Side-chain substitutions in a minibinder directed at a BolA family protein

Target, a BolA family protein: MNLAAAIHQRLAALAPESIELLDESGQHVGHAGAASGGSHFSLVIVSAQFAGLGTLARHRKVYELLGPLMQHDIHALAIRALTPDEL

Starting binder, 86 residues: ESLEDLHEEIASYQMKNGNVRFVVRLKDGGKLVFEFEKKNGEVVPNPETFKKAYRTYKKLFEEYEDEMKELIEALKEEAEFIMKND

The two are predicted to dock like this:
Amino acid sequence: MNLAAAIHQRLAALAPESIELLDESGQHVGHAGAASGGSHFSLVIVSAQFAGLGTLARHRKVYELLGPLMQHDIHALAIRALTPDEL
Amino acid sequence: ESLEDLHEEIASYQMKNGNVRFVVRLKDGGKLVFEFEKKNGEVVPNPETFKKAYRTYKKLFEEYEDEMKELIEALKEEAEFIMKND
């Protein structure tokens, strides 16, 4: 299973209405973004489960679900976590 | 209004030197940069990034002092998790 698919699978627990995951490895990121070494993602995730949570709490919930992927596989991750009402 | 209403995105970066850098994007376009390093087995603030953040956003730190402490503590916990691969 590739890394993007693993990320989607782990985030399914949030029952998201949408996930937009952009692989930013190699896009004008200089030497750190080389395809062989880069695991750089930008994530926009929309879930009703974020309701009542501030931005930090939403970020922590995503981090908890990604678990070991944050330690071993994902080298850069930008997270924008939204409720459907915030679109 | 709380500090949670002032920022919209948090990004983490594993730096080549092993440090973990967080970039907190504010709704007004500003960025708070907090980098953590590991010294003697302990995750600690990188002094340069924290000094710069304080100087650049002094009023924000003064107005939201407790919330800033909470944010920094939570980011430290995430850095500890990321760096914990013994």
């Amino acid at each position: 299973m590739n890394l993007a698919a693993a990320i989607h699978q782990r985030l399914a627990a949030l029952a998201p209405e949408s996930i937009e995951l952009l692989d930013e490895s190699g896009q004008h990121v200089g030497h750190a973004g080389a395809a062989s070494g880069g695991s750089h993602f930008s994530l926009v995730i929309v879930s009703a489960q974020f309701a009542g949570l501030g931005t930090l709490a939403r970020h922590r919930k995503v981090y908890e679900l990604l678990g070991p992927l944050m330690q071993h596989d994902i080298h850069a991750l930008a997270i924008r976590a939204l409720t459907p009402d915030e679109l | 209004e709380s500090l949670e209403d002032l920022h919209e995105e948090i990004a983490s970066y594993q730096m080549k030197n092993g440090n973990v850098r967080f970039v907190v994007r504010l709704k007004d376009g500003g960025k708070l940069v907090f980098e953590f390093e590991k010294k003697n087995g302990e995750v600690v603030p990188n002094p340069e990034t924290f000094k710069k953040a304080y100087r650049t956003y002094k009023k924000l730190f003064e107005e939201y002092e407790d919330e800033m402490k909470e944010l920094i503590e939570a980011l430290k916990e995430e850095a500890e998790f990321i760096m914990k691969n013994d």

The site comprised a target strand, Ala76 to Arg80, the loop leading into it, and a helical surface bearing Thr55, Leu56, His59, Arg60, Tyr63 and Met70. The binder paired its first strand with the target strand through backbone hydrogen bonds and laid its third helix across the helical surface.

Every statement about binding rests on a computed assessment of a modelled structure, and nothing was measured. Each step was made on the best design so far, called the reference, and compared with it. Substitutions were carried forward only when the variant became the new reference.

Step 1. Glu4→Leu and Gln14→His were evaluated together, and the resulting design was predicted to bind about as tightly as the reference. In a binder loop, Leu4 still touched target Gly54 but lost the glutamate's packing against Leu56 and its hydrogen bonds to the Thr55 and Leu56 backbone. In the first strand, His14 preserved the glutamine's bonds to the backbone of target Met70, Ile74 and His75 and added one to Ala35. A loss at one position may have offset a gain at the other.

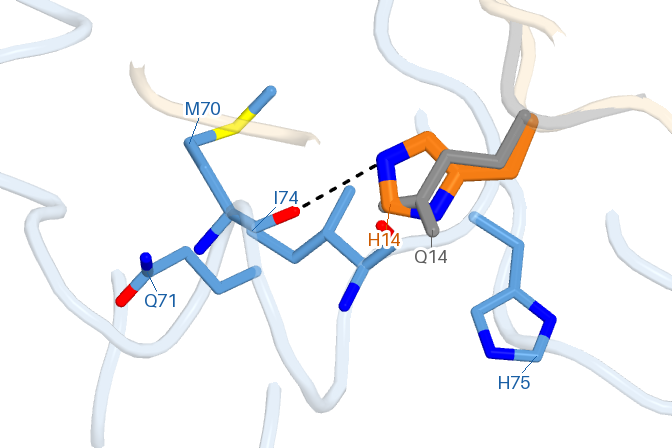
Gln14→His beside target Met70, Gln71, Ile74 and His75, with the old side chain gray, the new one orange and target residues blue. Throughout, dashed lines are the polar contacts of just the one model drawn; the discussion ignores those that don't recur across predictions.

Step 2. Glu78→Asp essentially left predicted binding as it was. The shorter acid, in the binder's third helix, stayed against target Tyr63 and formed a salt bridge with Arg60. Binder Phe22 also reached target Tyr63, while binder Ile10 withdrew from target Thr55 and Leu56. The added ion pair brought no net advantage.

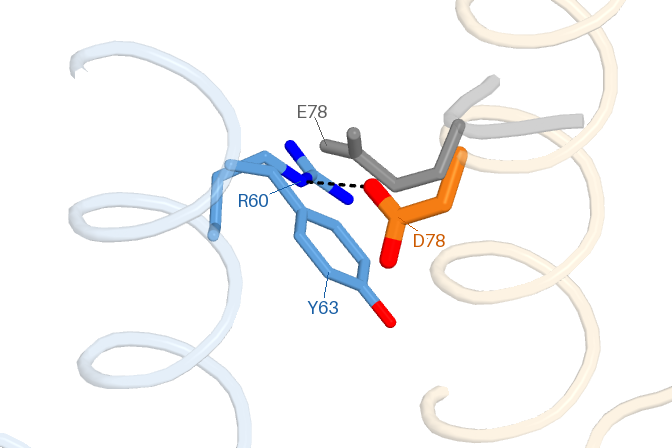
Glu78→Asp with target Arg60 and Tyr63.

Step 3. Predicted affinity for the Ala11→Ile variant went down. This first-strand position faced target Ala78, and the larger side chain found no further partner. Binder Glu4, Ile10 and Gln14 gave up contacts with target Leu56, Thr55 and His75, respectively, which suggested that the branched side chain had disturbed the seating of the strand.

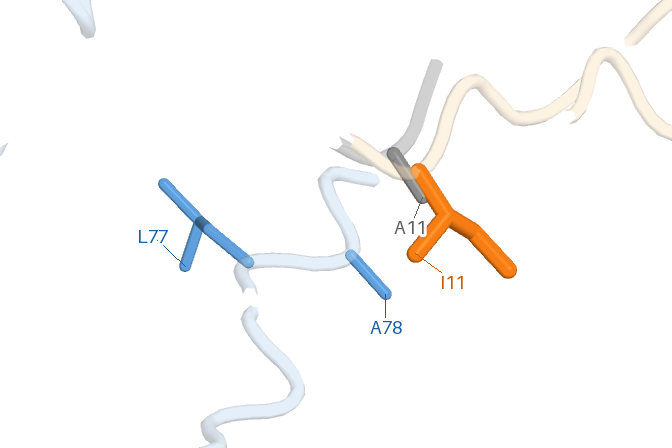
Ala11→Ile with target Leu77 and Ala78.

Step 4. Ser12→Trp with Gln14→Lys was expected to leave the stability of the complex about unchanged. Ser12, in the binder's first strand, had hydrogen-bonded to target Tyr63. The indole instead spread across Tyr63, Met70 and the stretch from Ile74 to Leu77. Binder Lys14 bonded to the backbone of target Gln71 and Ala35 but lacked the glutamine's bonds to Met70 and Ile74. Broader contact did not improve the prediction, and the two effects could not be separated.

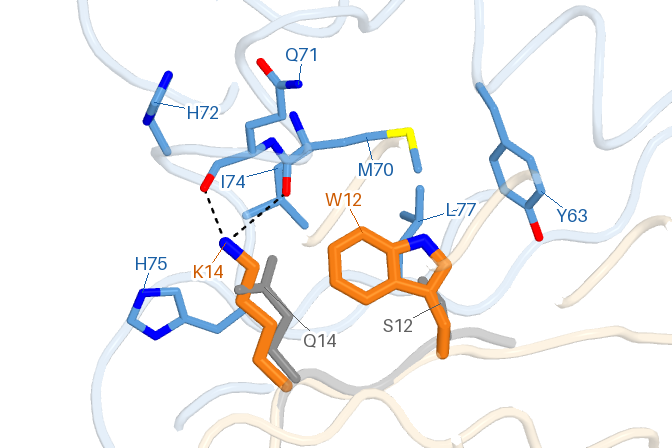
Ser12→Trp and Gln14→Lys with target Tyr63, Met70, Gln71, Ile74, His75 and Leu77.

Step 5. With Glu9→Val, binding was likely to be comparable to that of the reference. The first-strand glutamate had only grazed the target, whereas valine rested against target Arg80. Binder Glu8 gained a salt bridge to that arginine, and the backbone of binder Ile10 a hydrogen bond to target His59. The contacts did not explain why these additions brought no benefit.

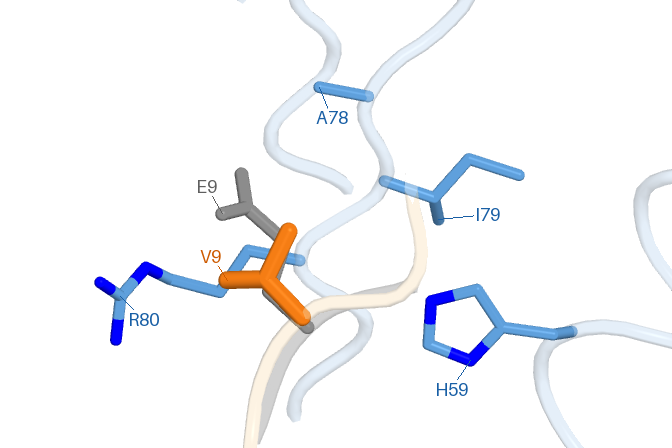
Glu9→Val with target His59, Ala78, Ile79 and Arg80.

Step 6. His7→Ile and Ser12→Phe were evaluated together, and the result was a far tighter predicted binder than the reference. In the binder's loop, Ile7 remained against target Thr55, without the backbone hydrogen bond that histidine had made. Binder Phe12 kept the backbone pairing with target Leu77 and exchanged the serine's bond to Tyr63 for nonpolar contact with Met70, Ile74 and Leu77. Binder Glu8 also formed a salt bridge with target Arg80. Burial of a phenyl ring among hydrophobic side chains was a plausible source of the gain, although neither substitution was tested alone. This variant became the reference.

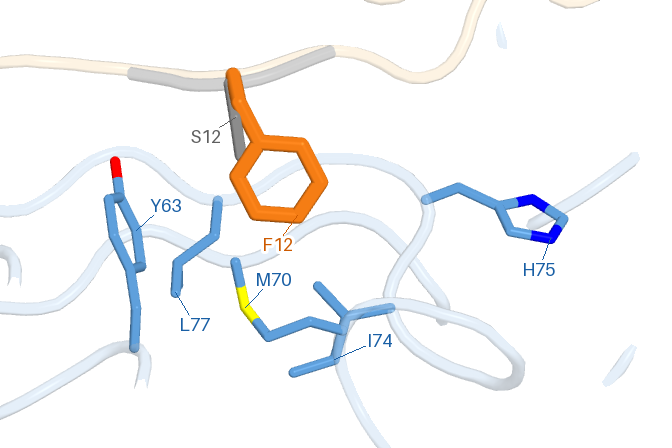
Ser12→Phe with target Tyr63, Met70, Ile74, His75 and Leu77.

Step 7. The net effect of Glu8→Val and Phe81→Val was to leave modelled binding much as it was. In the binder's first strand, Val8 gave up the salt bridge to target Arg80. In its third helix, Val81 kept a backbone hydrogen bond to target Gln71 but lost the ring's packing against Gly67, Met70 and Gln71. Either these contacts contributed little, or a new one between binder Val23 and target His31 helped to compensate.

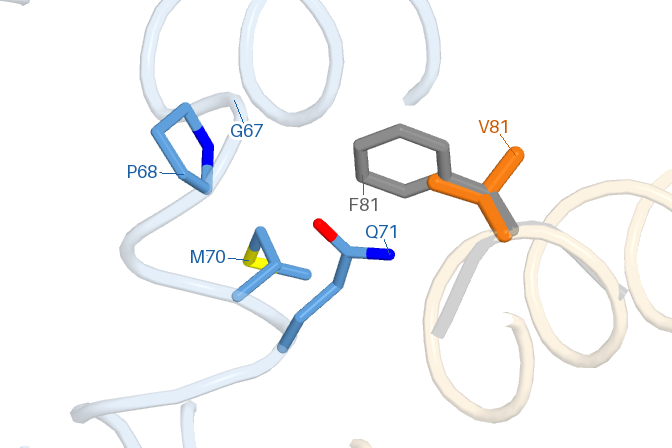
Phe81→Val with target Gly67, Pro68, Met70 and Gln71.

Step 8. Predicted affinity for the Phe50→Tyr variant stayed about the same. The position lay in the binder's first helix, where neither ring made lasting contact with the target, so the added hydroxyl presumably had nothing to offer the interface.

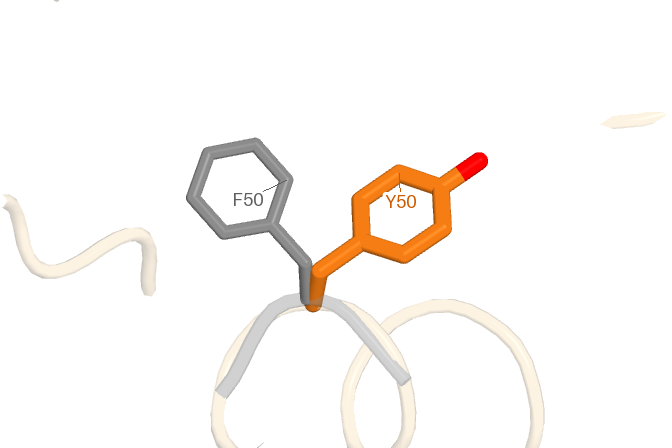
Phe50→Tyr, with no target residue near enough to be drawn.

Step 9. Ala11→Gly was expected to weaken the complex. The alanine methyl group had rested against target Ala78, whereas glycine scarcely reached Leu77 or Ala78. Glycine also makes a strand more flexible, which may have added to the cost. Together with step 3, this suggested a space suited to a methyl group.

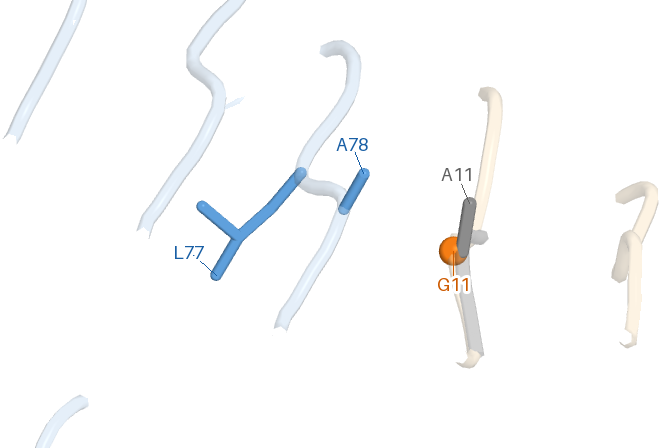
Ala11→Gly with target Leu77 and Ala78.

Step 10. With Phe12→Leu and Glu70→Val in place, binding was predicted to be comparable. Binder Leu12 kept the strand pairing and the contact with target Met70, and its side chain touched Tyr63 in place of Ile74 and Leu77. Binder position 70, in the third helix, only brushed target Leu56 before and after. An aliphatic side chain thus appeared able to stand in for the ring at position 12.

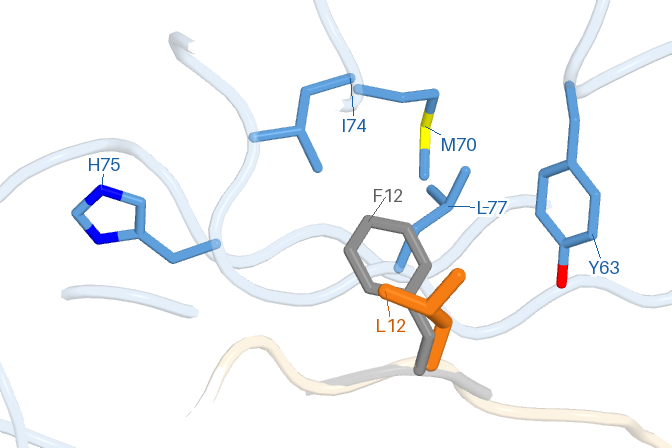
Phe12→Leu with target Tyr63, Met70, Ile74, His75 and Leu77.

Step 11. Gln14→Lys was evaluated alone, and the resulting design was predicted to bind more tightly than the reference. Lysine retained the glutamine's hydrogen bonds to the backbone of target Met70, Ile74 and His75, and added a side-chain bond to the Gln71 backbone and a backbone pairing with Ala35. An ammonium group on a flexible chain is well suited to a cluster of carbonyl oxygens. Beside binder Trp12 in step 4, the same lysine had missed target Met70 and Ile74, so its value may have depended on that neighbour. The variant became the reference.

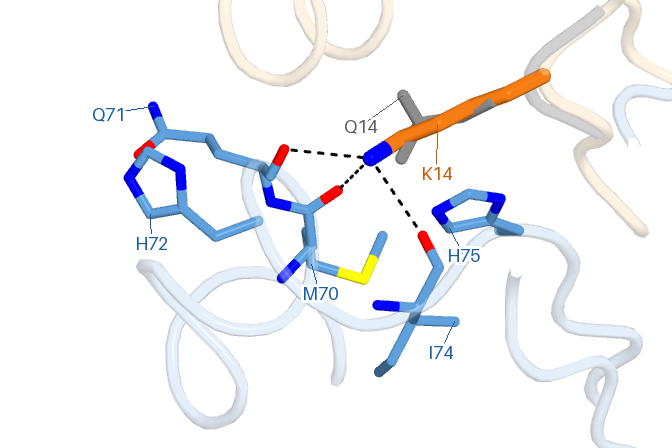
Gln14→Lys with target Met70, Gln71, His72, Ile74 and His75.

Step 12. Glu4→Thr and Ala11→Leu together sharply reduced predicted binding. Binder Thr4 stayed against target Gly54 and Thr55 but lost the contact with Leu56 and the side-chain bond to the Thr55 backbone. Binder Leu11 touched target Leu77 as well as Ala78, while binder Glu9 and Phe81 parted from target Ala78 and Met70, respectively. Crowding at position 11 would agree with step 3, but this pair alone could not assign the loss.

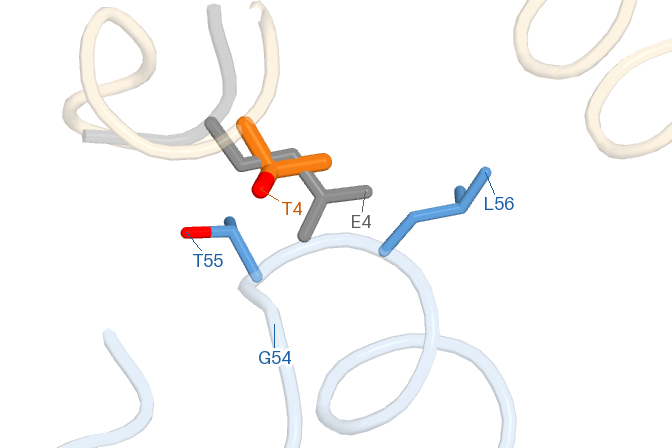
Glu4→Thr with target Gly54, Thr55 and Leu56.

Step 13. Computed affinity for the Lys14→Phe variant fell. The backbone bonds to target Ala35 and His75 survived, as did packing against His75, but the side-chain bonds to the Met70, Gln71 and Ile74 backbone disappeared. The phenyl ring's lack of a hydrogen-bond donor probably accounted for the decline.

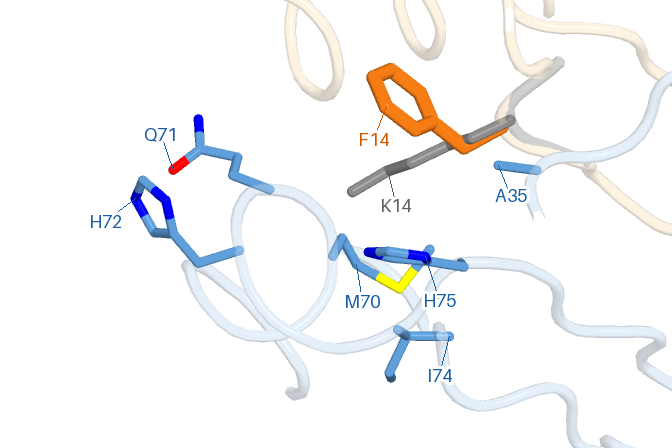
Lys14→Phe with target Ala35, Met70, Gln71, His72, Ile74 and His75.

Step 14. Ile10→Ser with Glu70→Leu was expected to weaken the complex greatly. Binder Ser10 maintained the strand pairing with target Ile79 but replaced the isoleucine's packing against His59 with a hydrogen bond. Binder Leu70 had no persistent contact with the target. Because position 70 was peripheral and had accepted valine in step 10, the loss of a nonpolar, strand-favoring side chain at position 10 was the likelier cause, though it was not isolated.

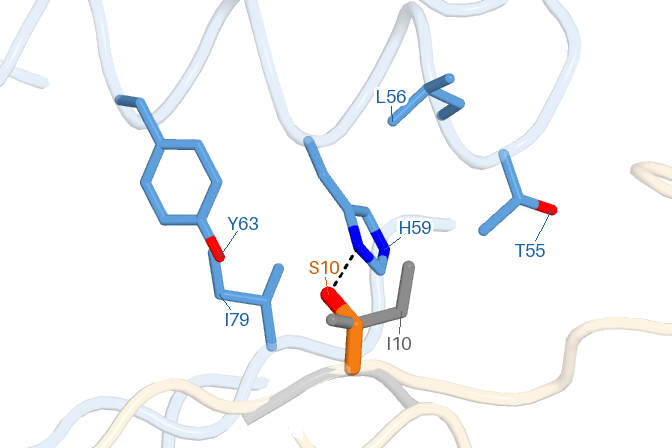
Ile10→Ser with target Thr55, Leu56, His59, Tyr63 and Ile79.

Step 15. With Asn85→Thr, binding was likely to be similar to that of the reference. In the binder's terminal loop, asparagine had made only glancing contact with target Gln71 and His72, and threonine made none that lasted. There was apparently little to lose here.

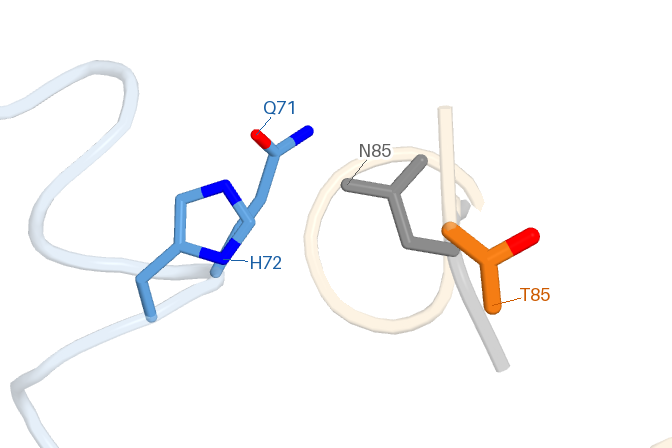
Asn85→Thr with target Gln71 and His72.

Step 16. Ala11→Leu was evaluated alone, and the result was a far looser predicted binder than the reference. Leucine still met target Ala78, but binder Lys14 lost its bond to the target Ile74 backbone, and binder Glu9 and Phe81 again parted from target Ala78 and Met70. This substitution was therefore sufficient for a large loss like that of step 12, probably because its bulk displaced other parts of the interface.

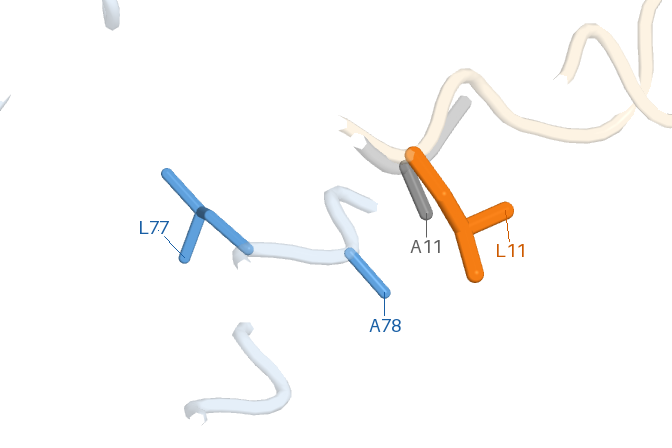
Ala11→Leu with target Leu77 and Ala78.

Step 17. The effect of Ala74→Phe was to boost predicted binding. From the binder's third helix, alanine had touched only target Leu56 in the reference, whereas the ring reached Leu56, His59, Arg60 and Tyr63. It appeared to fill available space over the target helix, outweighing the contacts that binder Lys16 and Phe81 lost with target Ala34 and Met70. This variant became the reference.

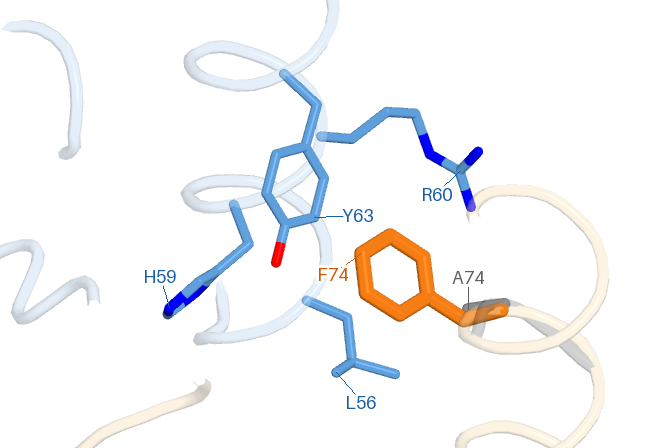
Ala74→Phe with target Leu56, His59, Arg60 and Tyr63.

The best design overall was that of step 17. It carried His7→Ile, Ser12→Phe, Gln14→Lys and Ala74→Phe, had a confidently modelled interface, and was predicted to bind far better than the starting design.

Final binder: ESLEDLIEEIAFYKMKNGNVRFVVRLKDGGKLVFEFEKKNGEVVPNPETFKKAYRTYKKLFEEYEDEMKELIEFLKEEAEFIMKND

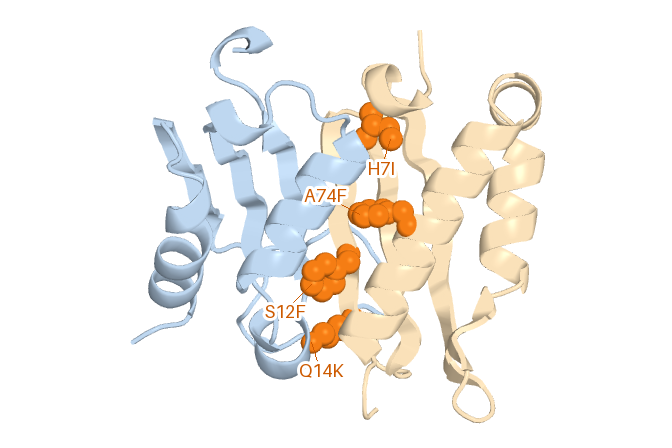
The whole final complex, with the target pale blue, the binder pale orange and the side chains that differ from the start as orange spheres.

The predictions favored a binder strand paired with target Leu77 and Ile79, with closely specified side chains at binder positions 10, 11, 12 and 14. Position 10 appeared to need a nonpolar residue such as isoleucine against target His59. Position 11 did best with alanine opposite target Ala78. Position 12 was served by phenylalanine or leucine near target Met70, while tryptophan showed no advantage in the one pairing tried. Position 14 favored a hydrogen-bond donor, particularly lysine, for the backbone of target Met70, Gln71 and Ile74. On the binder's third helix, the predictions favored phenylalanine at position 74, covering target Leu56, His59, Arg60 and Tyr63. Binder Ile7 accompanied the large gain, but its share remained unknown.

The predictions argued against enlarging or removing the methyl group at binder position 11, against losing the donor at 14, and probably against a small polar residue at 10. Variants that gained or lost salt bridges to target Arg60 or Arg80, or altered the binder's periphery, changed predicted binding little as long as those central positions were left alone.